# Substitutions in a minibinder against an NYN domain-containing protein

The target is an NYN domain-containing protein from Actinomycetota, and the sequence may cover just one of its domains.

Target sequence: MPRRPARRAATPASQPPDASTQRTVLVDAENVRRSIWPNIPGDELVALSEDWAREHEVDVVVVFEREGETADEWLIREAARFSPYWLVTSDRELRELAGRGAERVIGGGSFARELLKRR

Starting minibinder: SEIEYEMYRIATDNFGLPPEEVLSKEARELFYEYVRENGFDLGDEQELHNAISEFIEEELFERQ

Co-folded model of the target and the binder:
Amino acid sequence: MPRRPARRAATPASQPPDASTQRTVLVDAENVRRSIWPNIPGDELVALSEDWAREHEVDVVVVFEREGETADEWLIREAARFSPYWLVTSDRELRELAGRGAERVIGGGSFARELLKRR
Amino acid sequence: SEIEYEMYRIATDNFGLPPEEVLSKEARELFYEYVRENGFDLGDEQELHNAISEFIEEELFERQ
């Protein structure tokens, strides 16, 4: 769904009451932060993503690797639980495996540039 | 060359693409046209990285 019209065209209830009806944007954190040189620090990526999500009235989940599980593994397994969702990554294999069910797939570099406009 | 090495590295590391998709003569010619149109300074490390990354995403990757 287009980012801008969702805020204006949807005529939704006020921002807090029904976050469960919003799109969820699943972010491959390492792909996004590494798509720009110098790389975006992880904490800054989270802060920027959350500000962006608030502005665009979507939910965001920024996925990092964890002990015992890569972000790719988590996204491939869990993404469908967030339908409707958007996936943010430029990695071809992840787009094929976790993006097949996504309403939309956004490139990691495109997302990084969008976030950095706010600095 | 250094530019070709960076194209190889970014394509494989960030996009998971076969290097041939960015290292073909056709792809390199399109890359240099993209650079010229957008005014990137390829002598600058950050601009080189971003030019390659934007080119792959905008011109090659989205065609698939």

Every structure and binding outcome here is a computational prediction, and none comes from an assay.

## The binder's fourth and first helices

The first mutant is E57L, which swaps an acid for a hydrophobic side chain on binder helix 4. The starting design, our incumbent for now, cannot be placed reliably on the target, so E57 has no contacts to assign. With this substitution, the binder is predicted to bind less strongly. The mutant's placement is uncertain too, leaving no structural explanation, and the incumbent stays.

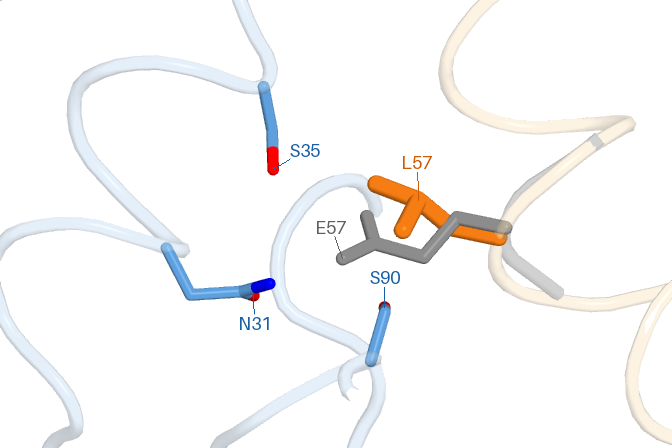
E57L near target N31, S35 and S90, with the old binder laid onto the new pose; in the close-ups, the old side chain is gray, the new one orange and target residues blue. Here and below, any dashes link polar atoms that lie close in one sampled model; some don't hold up in repeat predictions, and the text doesn't count them.

Next, F15Y adds a hydroxyl to a ring on binder helix 1, whose partners are likewise unknown. The predicted direction for binding is downward. Y15 brings no dependable docking arrangement, so contacts cannot explain the drop, and F15 is kept.

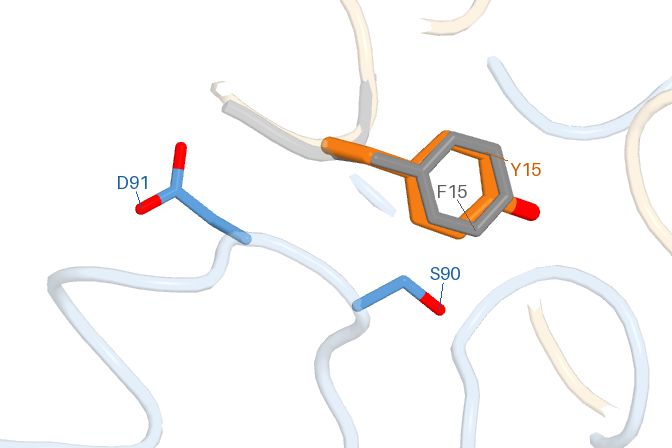
F15Y with target S90 and D91.

Q46M replaces a polar amide on helix 4, again without known partners, with a flexible nonpolar side chain. It is predicted to be roughly neutral for binding. The complex is still ill defined, which means the result says little about the position itself. The incumbent is unchanged.

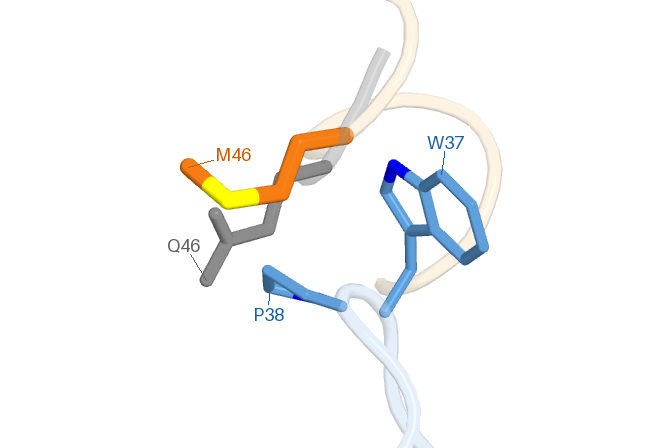
Q46M with target W37 and P38.

## The middle of helix 4

H49Y changes a histidine about a turn further along the helix, which also has no assignable contacts. This variant's predicted engagement with the target intensifies, and it becomes the incumbent. The model now settles on a pose, in which Y49 hydrogen bonds to the backbone of target R34 and rests against target I36 and W37. Tyrosine offers a broad ring and a polar group with a long reach, and that combination plausibly helps locate the binder on this loop.

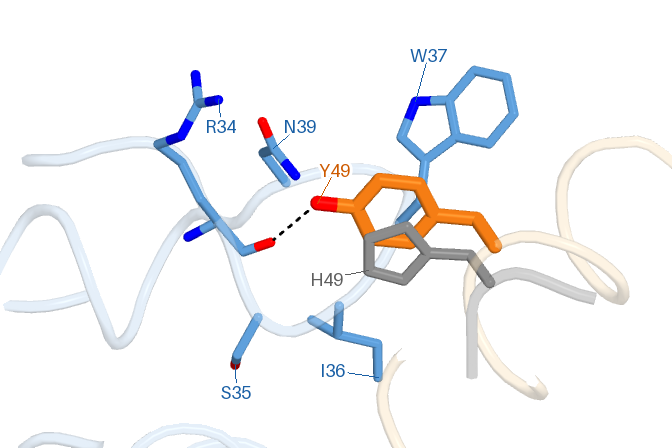
H49Y with target R34, S35, I36, W37 and N39.

Y49F+E62Y removes that tyrosine's hydroxyl and puts a new tyrosine near the end of helix 4. In the incumbent, Y49 has the contacts just described, while E62 only grazes target R95. Edited this way, the binder is expected to bind far less strongly. It no longer docks in a trustworthy way. Phenylalanine cannot make the hydrogen bond to the target R34 backbone, which may matter, but the bulky Y62 arrives at the same time and neither can be blamed alone. Both are dropped.

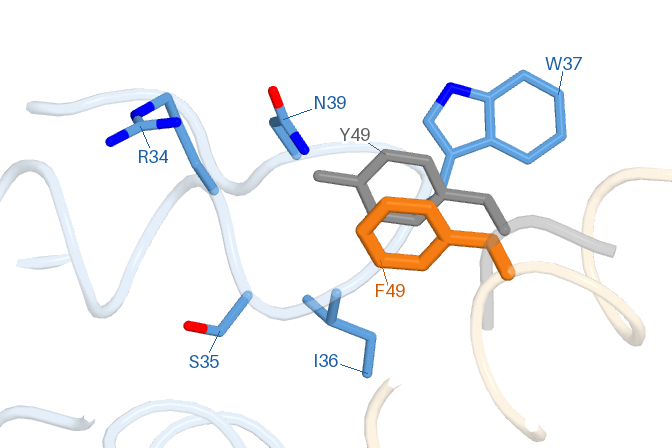
Y49F with target R34, S35, I36, W37 and N39.

Q46M now comes up on the Y49 background, where Q46 lies against target W37. Predicted binding moves upward, making this the incumbent. M46 touches both W37 and P38 of the target, although binder Y49 gives up its contact with target I36. Methionine probably suits these tryptophan and proline rings better than an amide does. The same substitution was neutral earlier, which suggests that a useful side chain may show its value only once the binder has a defined place to sit.

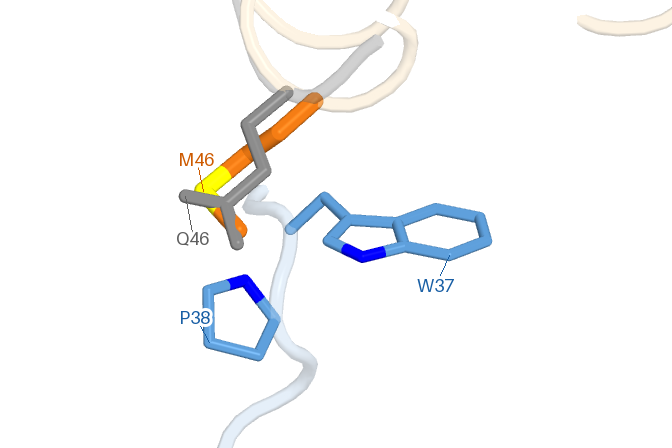
Q46M with target W37 and P38.

Y49E puts an acid in place of the tyrosine, which still bonds to the target R34 backbone and leans on target W37. It is predicted to be highly unfavorable for binding. The pose becomes unreliable, and the substitution is discarded. An acid might look attractive near an arginine, but the existing bond is to the backbone of R34, not its charged tip. A carboxylate beside target W37 would also probably have to shed water with little in return.

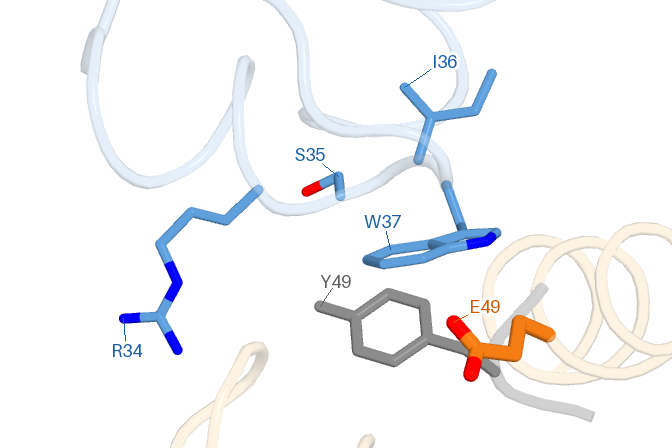
Y49E with target R34, S35, I36 and W37.

## Helix 1 and helix 4 along the target's loops

F15Y also returns, this time with contacts to inspect. Binder F15 sits against target S90, and its backbone hydrogen bonds to the backbone of target R92. The variant's modelled engagement fades sharply. No dependable pose remains, so F15 stays. Tyrosine has now done worse on both backgrounds, and one reading is that the ring's tip has no room or partner for a hydroxyl. Crowding there could disturb the backbone pairing as well.

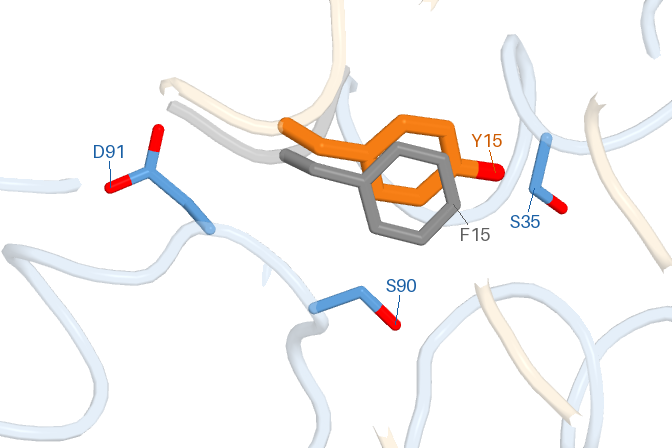
F15Y with target S35, S90 and D91.

I52V+S53N changes two neighbors on helix 4. I52 has no persistent contact with the target, whereas S53 hydrogen bonds to the backbone of target S35. With both substitutions, the binder is predicted to bind more strongly, and the pair is carried forward. V52 remains out of contact, while N53 keeps the hydrogen bond and also nestles against S35. The longer polar side chain is a reasonable candidate for the gain, but this mutant cannot separate it from an effect of V52 on the binder's own packing.

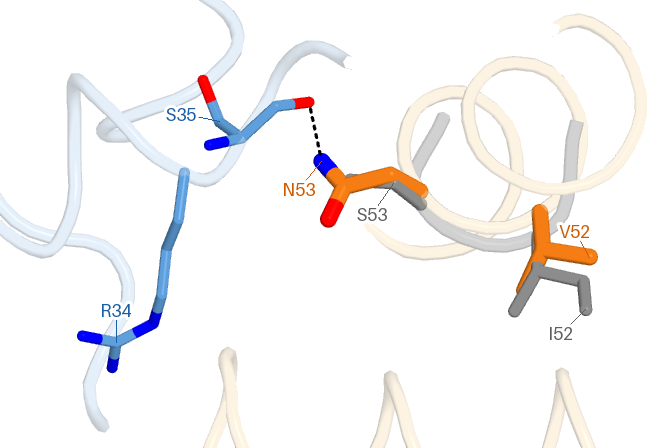
I52V+S53N with target R34 and S35.

Y49A cuts the tyrosine back to a methyl group, removing the ring that meets target W37 and the hydroxyl within reach of the target R34 backbone. The computed direction for binding is upward, and this mutant takes over as incumbent. A49 still touches W37, and binder I10 and N53 now reach that tryptophan too. Binder N14 picks up a hydrogen bond to the R34 backbone, while binder E57 loses one to target S90.

The likely explanation is that a small side chain lets both helices close around the target loop, with N14 taking on the tyrosine's bonding role. A residue that helps establish a pose need not remain the best choice once its neighbors have changed.

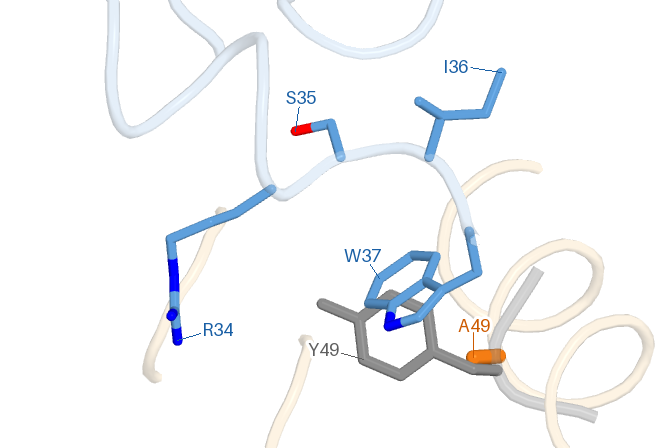
Y49A with target R34, S35, I36 and W37.

## Helix 1 and the far end of helix 4

R9K keeps the positive charge at a helix 1 position whose only noted relationship with the target is its closeness to the like-charged R34. The substitution is predicted to be very unfavorable for binding. The model can no longer place the binder with confidence, and R9 is retained. The contacts do not explain this. Arginine's flat guanidinium group may stack or support the binder's fold in a way lysine cannot, but that is conjecture.

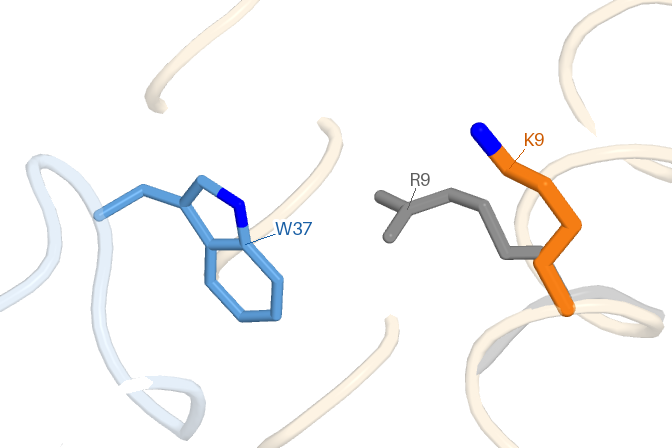
R9K with target W37, the variant laid onto the earlier design's pose.

E62D shortens an acid near the end of helix 4, which by now has no lasting contact with the target. This variant's predicted engagement remains about steady. D62 makes no lasting contact either, as fits a position outside the interface. Binder E57 loses its salt bridge to target R113 without an evident net cost. The incumbent keeps E62.

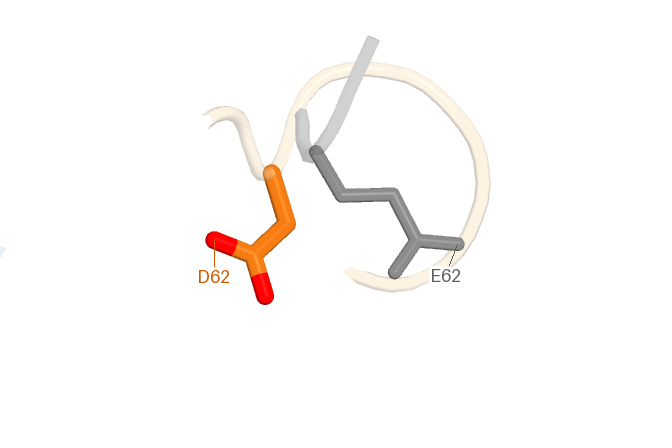
E62D, with no target residue close enough to be drawn.

R9K+A11G combines the lysine substitution with a glycine in helix 1. R9 is near target R34, and A11 has no regular target partner. So edited, the binder is predicted to bind much less strongly. The pose shifts, and neither K9 nor G11 holds a contact with the target. Glycine tends to loosen helices, but R9K alone already causes a large drop, so the share due to A11G is unknown. Neither is kept.

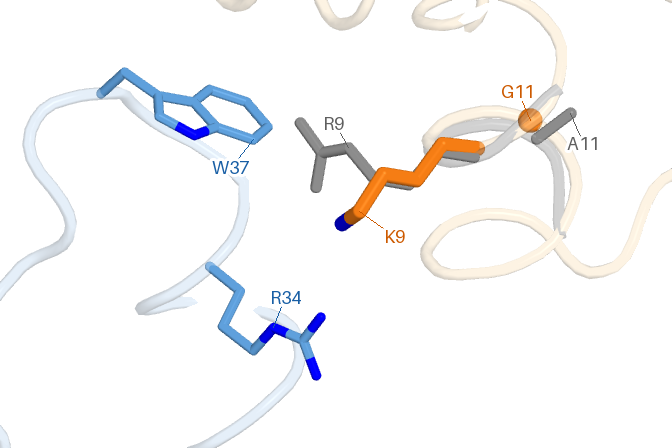
R9K+A11G with target R34 and W37.

N14I makes a polar helix 1 residue hydrophobic. N14 uses its own backbone to hydrogen bond with target N31, and it also bonds to the backbone of target R34. Predicted binding shows essentially no change in either direction. I14 preserves the link to N31 and lies against R34 instead of bonding to it, while binder N53 loses its hydrogen bond to target S35. New packing may roughly offset the lost polar interactions. N14 stays in the incumbent.

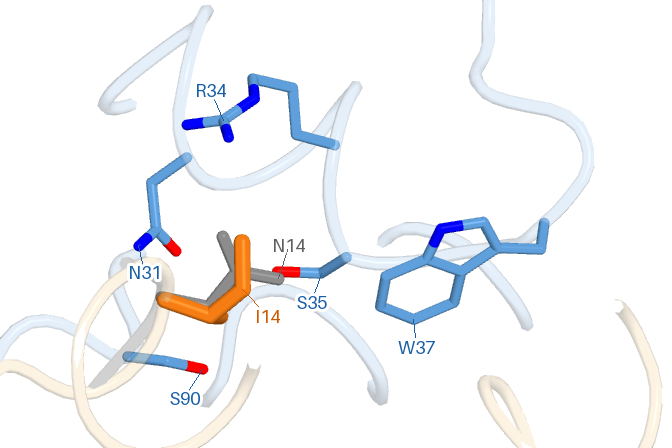
N14I with target N31, R34, S35, W37 and S90.

## Helix 4 and the loop after helix 1

E57M removes the charge from a well-connected residue. Binder E57 sits against target G107, G109 and S110, hydrogen bonds to both the backbone and side chain of S110, and forms a salt bridge with target R113. The substitution is computed to be strongly unfavorable for binding. The mutant has no reliable docked arrangement and is rejected.

These target residues form the start of a helix, where exposed backbone NH groups welcome a carboxylate. Methionine cannot play that part, and neither could the leucine in the first mutant. Since E62D loses the salt bridge without an evident cost, the hydrogen bonds may matter more.

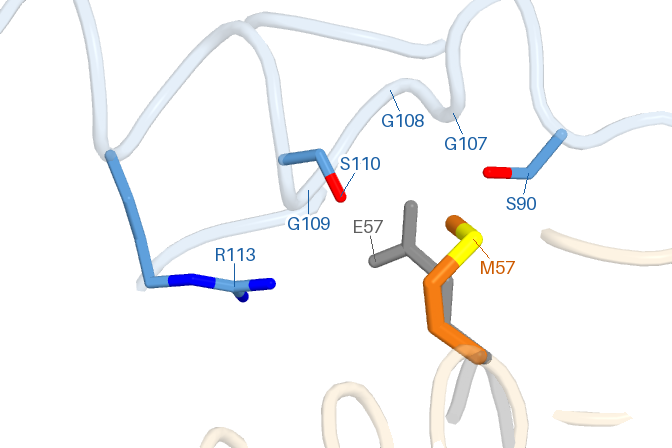
E57M with target S90, G107, G108, G109, S110 and R113, the variant laid onto the earlier design's pose.

N53S restores the starting serine while leaving V52 in place. N53 currently hydrogen bonds to the backbone of target S35 and contacts both S35 and W37. The variant's engagement is predicted to fade. S53 keeps only the W37 contact, and new hydrogen bonds from binder E57 to target S90 and the G108 backbone do not make up the difference. Serine seems too short to serve both loop residues in this pose. That supports a role for asparagine in the earlier I52V+S53N gain, and N53 is retained.

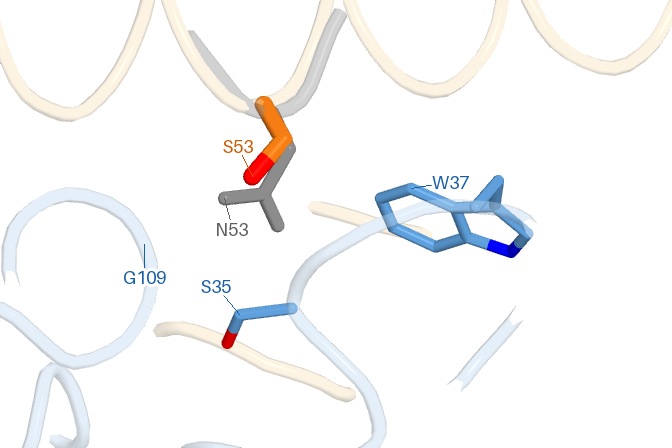
N53S with target S35, W37 and G109.

G16S+E58K alters the loop after helix 1 and reverses a charge on helix 4. The backbone of G16 hydrogen bonds to target R92, and E58 forms a salt bridge with target R113. With this pair, the binder is expected to bind about as strongly as before. S16 keeps the backbone bond and adds a hydrogen bond to target D91, while K58 sets a positive charge beside R113. A gain and a loss may cancel, or both may be minor, since neither substitution is tested alone. The incumbent stands.

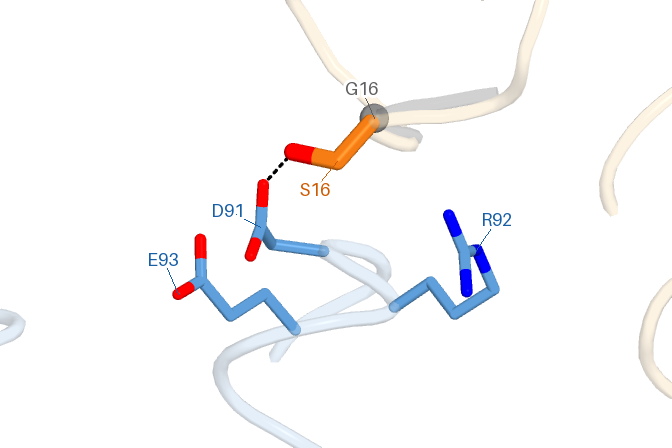
G16S with target D91, R92 and E93.

## What this target wants from a binder

The best design overall is the one reached with Y49A, which differs from the start by Q46M+H49A+I52V+S53N. It is predicted to bind far better than the starting minibinder, with a confidently modelled interface.

Final minibinder: SEIEYEMYRIATDNFGLPPEEVLSKEARELFYEYVRENGFDLGDEMELANAVNEFIEEELFERQ

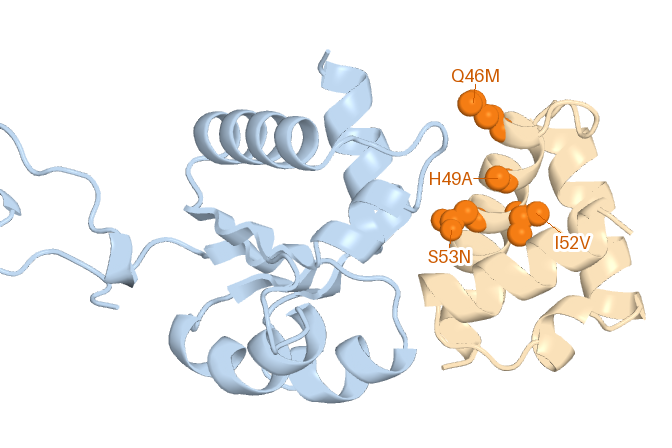
The whole final complex, with the target pale blue, the binder pale orange and the side chains that differ from the start as orange spheres.

The predictions favor a binder that surrounds target W37, here with I10, M46, A49, N50 and N53. Position 46 does well with a flexible nonpolar side chain that also reaches target P38. Position 49 does best with a small uncharged one once its neighbors are in place, and position 53 prefers asparagine to serine for bonding to the target S35 backbone.

On either side of that patch, the models favor glutamate at 57 against the target helix around G109 and S110, and phenylalanine at 15 beside target S90, with the binder backbone at 15 and 16 bonding to target R92. Binder D13 and E58 form salt bridges with target R34 and R113, though neither is tested alone. Position 14 accepts asparagine or isoleucine, and position 62 accepts either acid.

The changes the predictions argue against are an acid at 49, a hydrophobic residue at 57, tyrosine at 15 and lysine in place of R9. The last two show that even a conservative substitution can carry a large predicted cost.